# Pairing with a strand and covering a hydrophobic patch on LSm6

An exposed strand edge offers backbone groups that need precisely aligned hydrogen-bond partners, while the nonpolar side chains beside it need shelter from water. A binder has to satisfy both in a single orientation. Here a 94-residue minibinder faces that problem on the U6 snRNA-associated Sm-like protein LSm6 from Eremothecium gossypii.

Target sequence: MSSAMQGPAVTSSSTFLSNIIGKPVNVKLHSGMLYQGTLESIDGFMNVALVDASEYYESEQNPVIHRYESDVFLRGTQVMYISEL

Starting binder sequence: SPSPSGVAVEYYGNPKTGDYLIVIGVRLPDGKYLYLVIKSPEQVKEYYDVLKERLTPEQRQVLLELMREVKKKAEVNKEDLQKIVDFIEKKVVN

Modelled complex:
């Protein structure tokens, strides 16, 4: 039901977001989950791929919930913010 | 970021559904990047502390000006955009 988007997937400048590709980041989701990893890709709808990602509840101060050995894909509809570490 | 102050705003609207996405990109004084996603006026309020504490006064003023331009050019969502502009002007800049 949620996250239905119309039109082309990318209408934005990918250059705007490209400054952070390849950098270590925190990605906070509206659910309260936090993913910390290396930003592999991002598009104008904030769909995100991370490598070497660790998953935390709310903060990296809490114990890690899971460490991923493969890419993690986060849907842009769930992304609250992205912060360079 | 096209701004000398390191602030950029992108607006993505769907005129058929009324859904929209605002991405605020900031190059912080330490050189690191921050991207904030806003899909409603309520969400901009969640960033109050970040906007007041992490942006310089100049960056906050530039953000206001960019958001006013977004509102001016938008054909839909003007009420929500006005609420977002008002919040930034009254709580973040002032």
């Amino acid at each position: 039901m949620s996250s239905a988007m119309q039109g082309p997937a990318v209408t934005s400048s990918s250059t705007f977001l490209s400054n952070i590709i390849g950098k270590p980041v925190n990605v906070k989701l509206h659910s309260g989950m936090l993913y910390q990893g290396t930003l592999e890709s991002i598009d104008g709808f904030m769909n995100v791929a991370l490598v070497d990602a660790s998953e935390y509840y709310e903060s990296e101060q809490n114990p890690v919930i899971h460490r991923y050995e493969s890419d993690v894909f986060l849907r842009g509809t769930q992304v609250m913010y992205i912060s360079e570490l | 970021s096209p701004s000398p102050s390191g602030v950029a705003v992108e607006y993505y609207g769907n005129p058929k559904t009324g859904d929209y996405l605002i991405v605020i990109g900031v190059r912080l004084p330490d050189g690191k990047y921050l991207y904030l996603v806003i899909k409603s006026p309520e969400q901009v309020k969640e960033y109050y502390d970040v906007l007041k504490e992490r942006l310089t006064p100049e960056q906050r003023q530039v953000l206001l000006e960019l958001m006013r331009e977004v509102k001016k050019k938008a054909e839909v969502n003007k009420e929500d955009l006005q609420k977002i502009v008002d919040f930034i002007e009254k709580k973040v800049v002032n």

All structures and outcomes come from computational predictions of the interface, not from measurements. Each mutant is compared with the template, the best design so far. Substitutions are always in the binder, and target residues are labelled as such.

## Tyr12Gln and Asn14Asp

Tyr12Gln with Asn14Asp gives a large predicted gain. In the binder's first strand, Tyr12 only grazes target Gly44, whereas the flexible amide of Gln12 hydrogen-bonds to that residue's backbone. Asn14 brushes target Met5, and Asp14 has no stable partner. The new bond is a plausible cause, though neither substitution is tested alone. This mutant becomes the template.

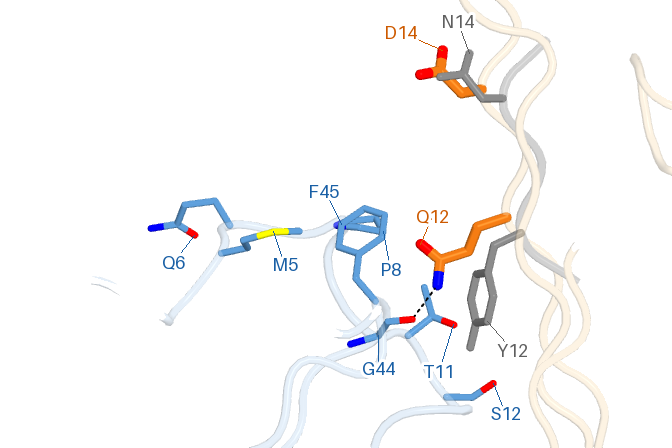
Tyr12Gln and Asn14Asp near target Met5, Gly44 and Phe45, with old side chains gray, new ones orange and target residues blue. Throughout, dashed lines are the polar contacts of just the one model drawn; the text counts only contacts that most of the models share.

## Lys39Arg and Gln43His

Combining Lys39Arg and Gln43His leaves the prediction essentially unchanged. Loop residue Lys39 hydrogen-bonds to the backbone of target Thr77; arginine rests against that residue and bonds to the backbones of target Phe45 and Gly76. In the first helix, His43 meets target His30 more fully than glutamine does. The extra contacts bring no evident benefit, so the template stays.

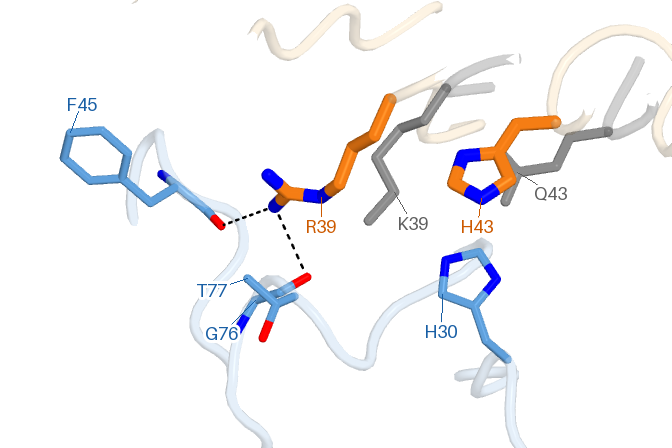
Lys39Arg and Gln43His with target His30, Phe45, Gly76 and Thr77.

## Gly13Ala and Val23Ile

Gly13Ala plus Val23Ile is probably a predicted loss. Second-strand Val23 touches target Phe16 and Met46, and isoleucine also reaches target Leu17. Position 13 has no lasting contact either way. Binder Lys32 and Lys39 lose hydrogen bonds, suggesting that added bulk at one site or the other disturbs the fit.

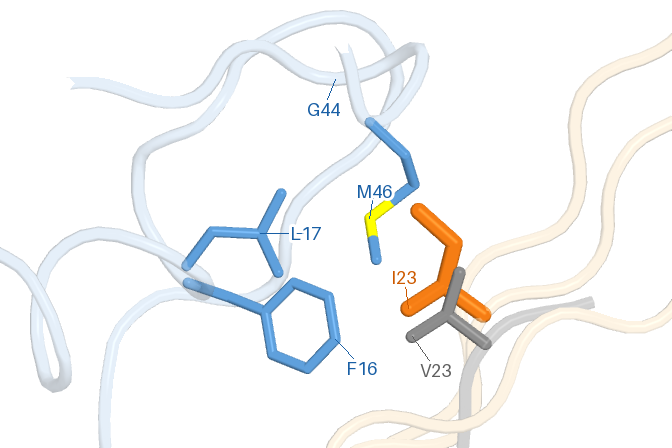
Val23Ile beside target Phe16, Leu17 and Met46.

## Glu10Val and Lys39Arg

Glu10Val with Lys39Arg makes no appreciable predicted difference. First-strand Glu10 hydrogen-bonds to target Ser13; valine gives up that bond but adds nonpolar contact with target Phe16. Arg39 moves the loop's hydrogen bond from target Thr77 to Gly76. These may be roughly even trades.

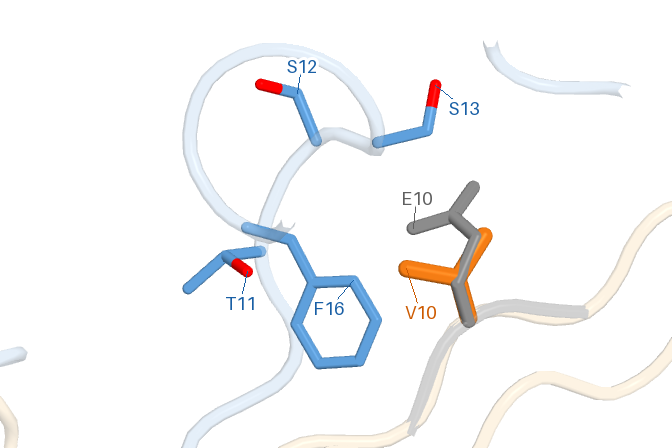
Glu10Val near target Ser13 and Phe16, with the old binder laid onto the new pose.

## Gln12Asn and Tyr35Ile

A predicted loss is likely for Gln12Asn with Tyr35Ile. The shorter Asn12 no longer bonds to target Gly44. In the third strand, Ile35 keeps the backbone pairing with target Ile82, but loses tyrosine's contacts with target Phe16 and Ile20, including a hydrogen bond to the former's backbone. The binder shifts, and either shortened side chain could be responsible.

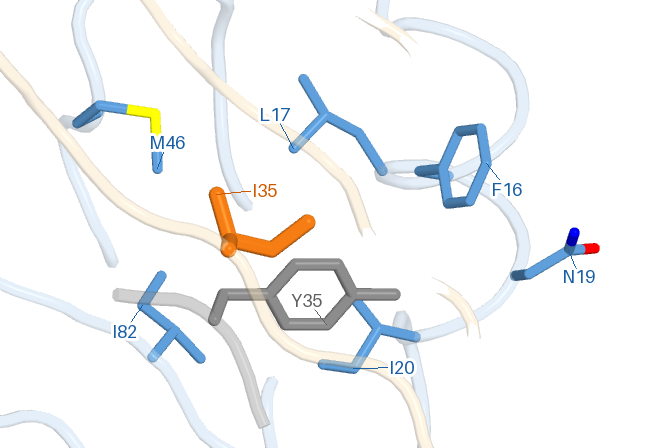
Tyr35Ile among target Phe16, Leu17, Ile20, Met46 and Ile82.

## Ala8Ile and Val37Met

Ala8Ile and Val37Met together cause a large predicted loss. First-strand position 8 touches target Phe16 before and after. Third-strand Val37 lies against target Met46 and Met80 and pairs with the latter's backbone. Methionine reaches toward target Ile42 and Ile82, and that pairing disappears as the binder moves. The larger side chains may not fit with the strands aligned.

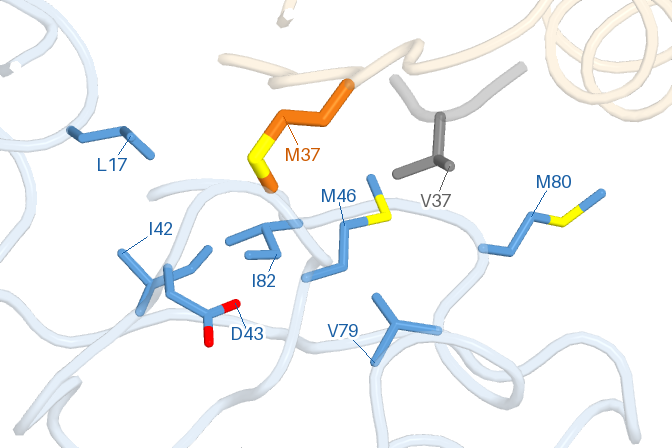
Val37Met with target Ile42, Met46, Met80 and Ile82.

## Gln12His and Tyr47Phe

Gln12His with Tyr47Phe yields a slight predicted gain. Histidine retains the bond to target Gly44 and lays its ring against target Gly44 and Phe45. In the first helix, Phe47 gives up tyrosine's bond to the target Met80 backbone but contacts both target Met80 and Tyr81 in a shifted pose. Better ring packing at either site may explain the gain, and both substitutions enter the template.

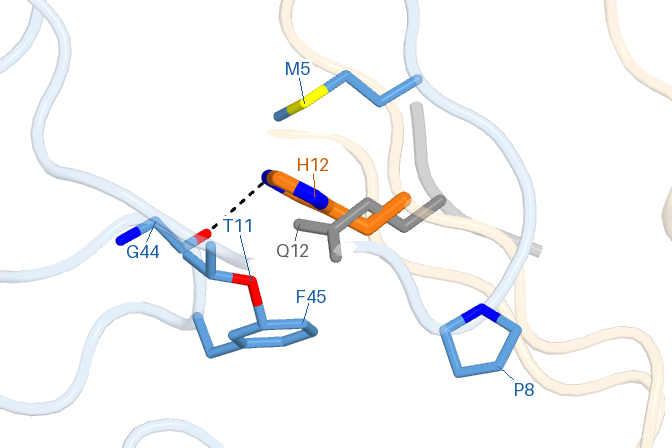
Gln12His next to target Gly44 and Phe45.

## Leu36Pro and Lys39Arg

The prediction for Leu36Pro with Lys39Arg is a loss. Position 36 only skims target Met80 and Tyr81 in either form, and Arg39 again bonds to target Phe45 and Gly76. Proline lacks an amide hydrogen and restricts the backbone, so it may distort the third strand. Consistent with that, the binder moves and His12 loses its bond to target Gly44.

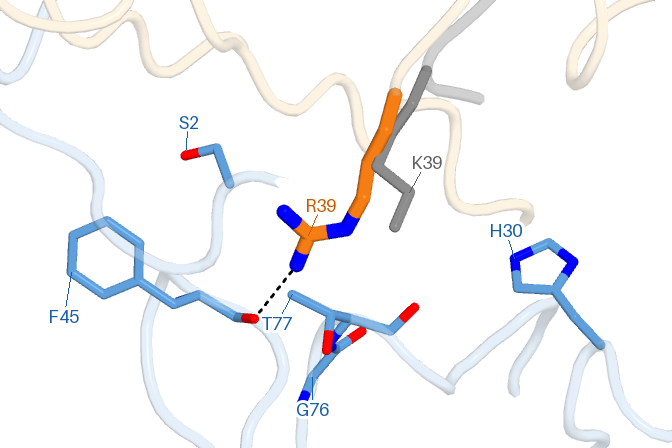
Lys39Arg near target Phe45, Gly76 and Thr77.

## Ala8Gly and Leu36Pro

Pairing Ala8Gly with Leu36Pro also produces a predicted loss. Glycine removes the methyl group that meets target Phe16, Pro36 remains marginal to the interface, and the pose changes again. Proline is the shared suspect in these two mutants, although it is never isolated.

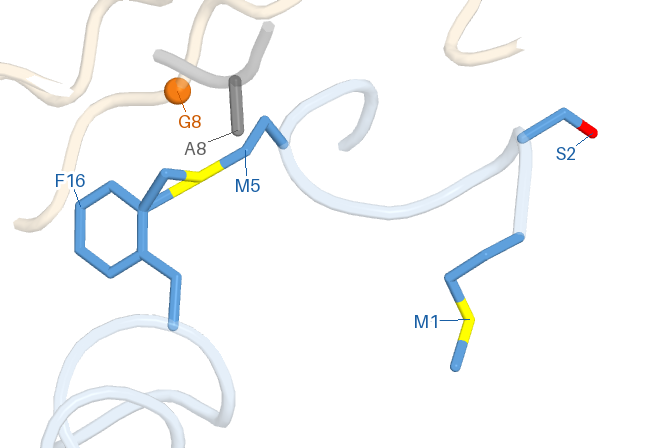
Ala8Gly with target Met5 and Phe16.

## Pro2Phe and Lys39Arg

Pro2Phe with Lys39Arg brings a predicted gain. Pro2, in the N-terminal loop, has no stable contact, whereas phenylalanine reaches target Phe16. Arg39 bonds to the target Gly76 backbone. As the binder resettles, Tyr33 gains target Ile20 and His12 loses its bond to target Gly44. Since earlier Arg39 mutants show no gain, the new aromatic contact is the likelier cause. Both substitutions are carried forward.

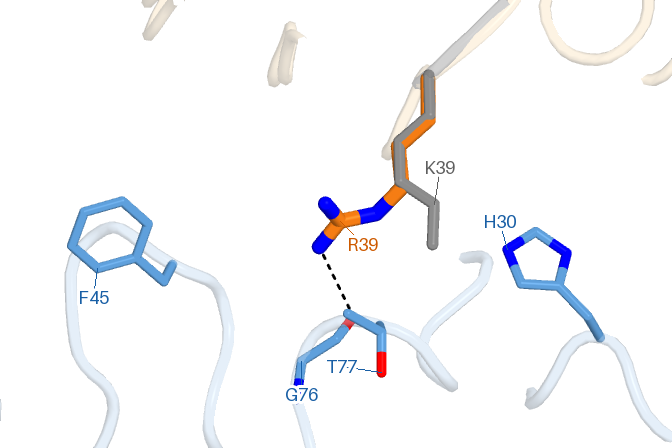
Lys39Arg alongside target His30, Gly76 and Thr77.

## Phe2Trp and Glu10Trp

Phe2Trp plus Glu10Trp results in a predicted loss. Both positions still touch target Phe16, and Trp10 adds target Thr11 and Ser13. The contacts do not explain the loss, though two bulky indoles may crowd one patch.

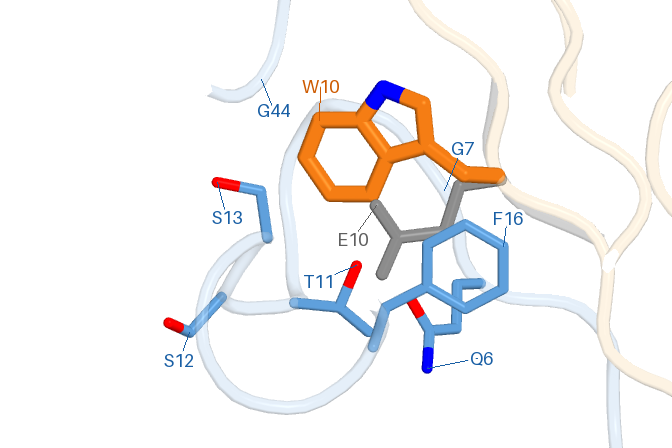
Glu10Trp near target Thr11, Ser13 and Phe16, with the old binder superimposed on the new pose.

## Glu10Gly and Val23Thr

With Glu10Gly and Val23Thr, the prediction holds about level. Glycine gives up most contact with target Phe16, while threonine, shaped much like valine, keeps target Phe16 and Met46. This suggests that the Glu10 side chain is dispensable and that position 23 accepts some polarity. The template is retained.

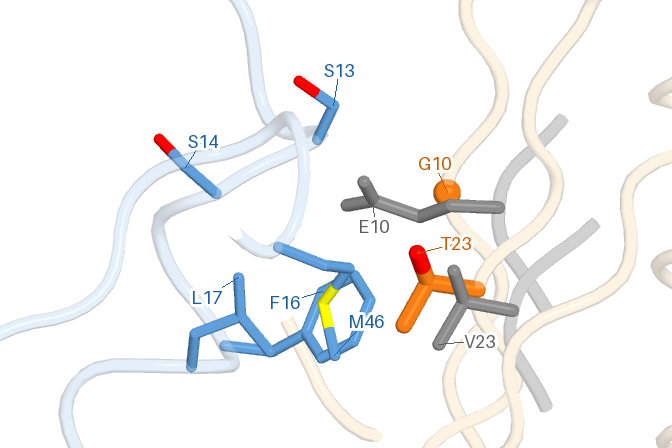
Val23Thr and Glu10Gly with target Ser13, Phe16 and Met46.

## Glu10Leu and Leu34Met

Glu10Leu with Leu34Met leads to a predicted loss. Leu10 keeps target Phe16 and adds target Met5. In the third strand, Met34 keeps target Ser83 and adds target Tyr81. Binder Tyr33 loses target Ile20, but that also happens in the preceding, neutral mutant, so the contacts leave the cause unclear.

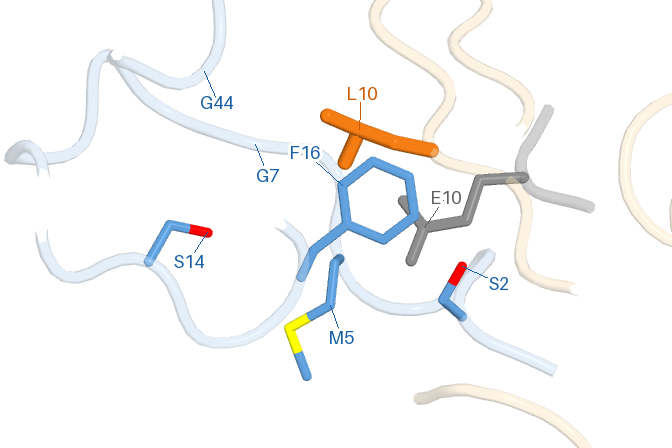
Glu10Leu beside target Met5 and Phe16.

## Phe2Ile and Tyr33Arg

For Phe2Ile with Tyr33Arg, the predicted loss is slight. Ile2 still meets target Phe16, without an aromatic ring. Third-strand Arg33 preserves the backbone pairing with target Glu84 and adds a salt bridge to it, but also approaches the positive charge of target Lys23. Repulsion or the missing rings may outweigh the new attraction.

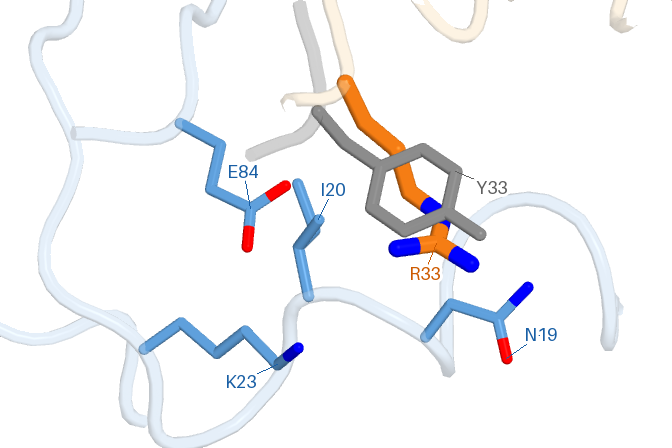
Tyr33Arg among target Asn19, Ile20, Lys23 and Glu84.

## Val23Tyr and Val37Ile

Val23Tyr and Val37Ile incur a large predicted loss. Tyr23 keeps valine's partners and bonds to the target Gly44 backbone. Ile37 remains paired with target Met80 but loses packing against target Val79 and Met80, and binder Leu21 leaves target Phe45. Extra volume around target Met46 plausibly pushes neighbouring surfaces apart.

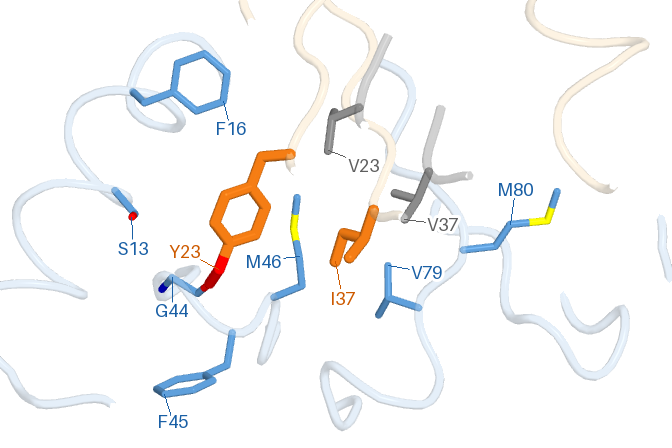
Val23Tyr and Val37Ile with target Phe16, Gly44, Met46, Val79 and Met80.

## Leu21Glu and Tyr35Val

Leu21Glu with Tyr35Val likewise gives a large predicted loss. Second-strand Leu21 covers target Phe45, which the charged glutamate hardly reaches. Val35 keeps its strand pairing but loses target Leu17, Ile20 and the bond to the target Phe16 backbone. Binder Ala8, Glu10 and Val23 also lose target Phe16, so reduced hydrophobic burial is a reasonable explanation.

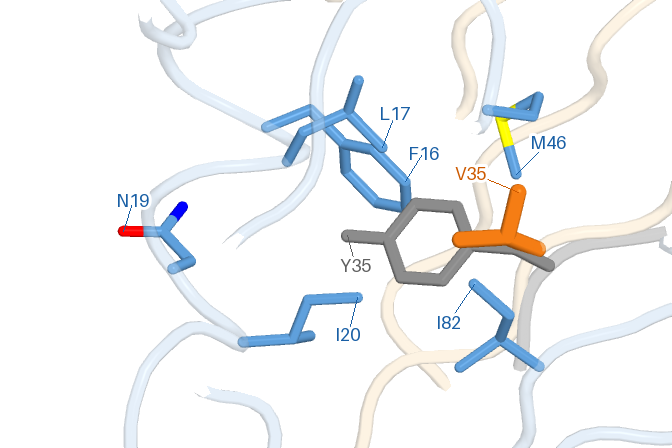
Tyr35Val near target Phe16, Leu17, Ile20 and Met46.

## Glu10Val and Phe47Leu

Glu10Val with Phe47Leu is predicted to be about neutral. Valine maintains contact with target Phe16. Leu47 keeps target Met80 but releases target Tyr81, which binder Leu34 and Leu36 now touch, perhaps in compensation. Neither substitution is kept.

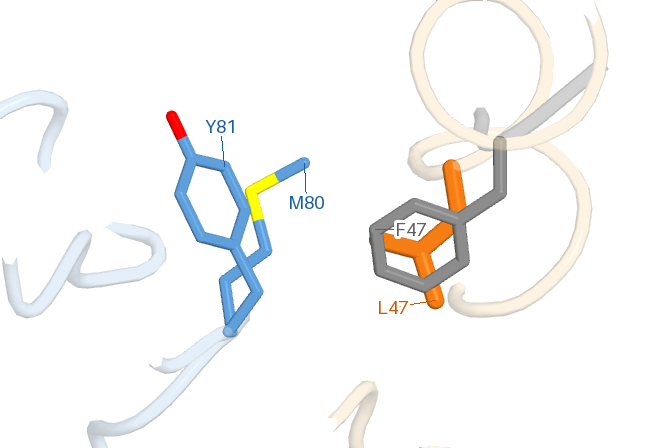
Phe47Leu beside target Met80 and Tyr81.

## Gly31Tyr and Leu34His

Introducing Gly31Tyr and Leu34His causes a predicted loss. Third-strand position 31 only brushes target Glu84, even as tyrosine. His34 keeps leucine's contact with target Ser83 and adds a hydrogen bond. These contacts do not account for the loss; the binder's fold may prefer glycine at 31 or leucine at 34.

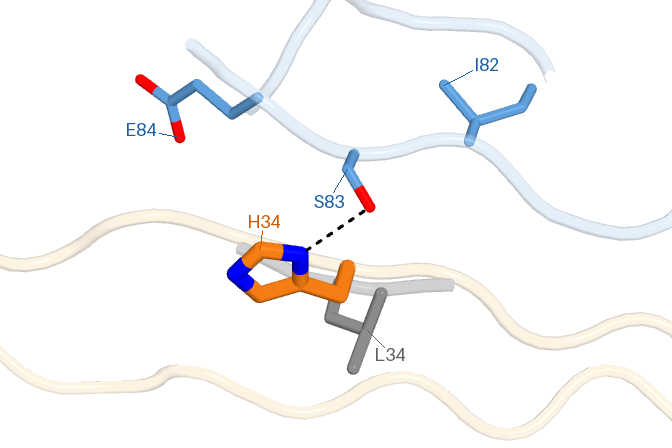
Leu34His near target Ser83 and Glu84, with the old binder laid onto the new pose.

## Val23Leu and Tyr33Gly

Val23Leu with Tyr33Gly comes out as a predicted loss. Gly33 preserves backbone bonding to target Glu84 but has no side chain to cover target Asn19 and Ile20. Leu23 adds target Leu17, while binder Leu21 loses target Phe45 and Tyr35 loses its bond to target Phe16. Both lost coverage and crowding may contribute.

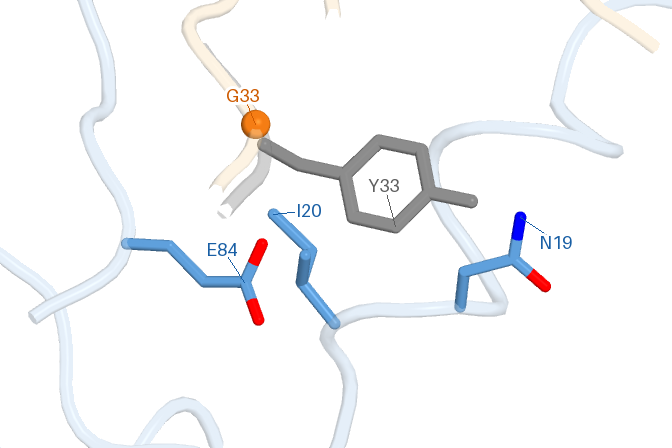
Tyr33Gly with target Asn19, Ile20 and Glu84.

## What LSm6 wants from a binder

The best design is the template established by Pro2Phe and Lys39Arg, which also differs from the start by Tyr12His, Asn14Asp and Tyr47Phe. It shows a large predicted gain over the start and a confidently modelled interface.

Final binder sequence: SFSPSGVAVEYHGDPKTGDYLIVIGVRLPDGKYLYLVIRSPEQVKEFYDVLKERLTPEQRQVLLELMREVKKKAEVNKEDLQKIVDFIEKKVVN

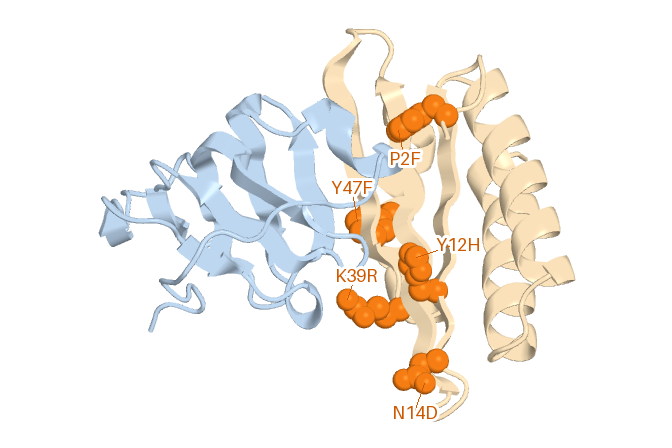
The final complex, with the target pale blue, the binder pale orange and side chains that differ from the start as orange spheres.

The predictions favor a regular strand in which binder positions 33, 35 and 37 pair with the backbones of target Glu84, Ile82 and Met80. Tyrosines at 33 and 35 cover the adjacent target helix, and compact residues at 23 and 37 fit against target Met46. Valine suits both, with threonine tolerated at 23.

Around this core, the favored arrangement puts binder Phe2 and Ala8 against target Phe16, Leu21 against target Phe45, and a nonpolar residue at 47 against target Met80. Glutamine or histidine at 12 accompanies gains, although the bond to target Gly44 is absent from the final model. Position 39 accepts lysine or arginine, and position 10 accepts glutamate, valine or glycine.

Because the substitutions come in pairs, individual preferences remain inferences. Still, the predictions argue against enlarging 23 or 37, removing the rings at 33 or 35, charging 21, replacing Leu34, or placing proline at 36. They favor preserving the central fit over collecting extra contacts at its edges.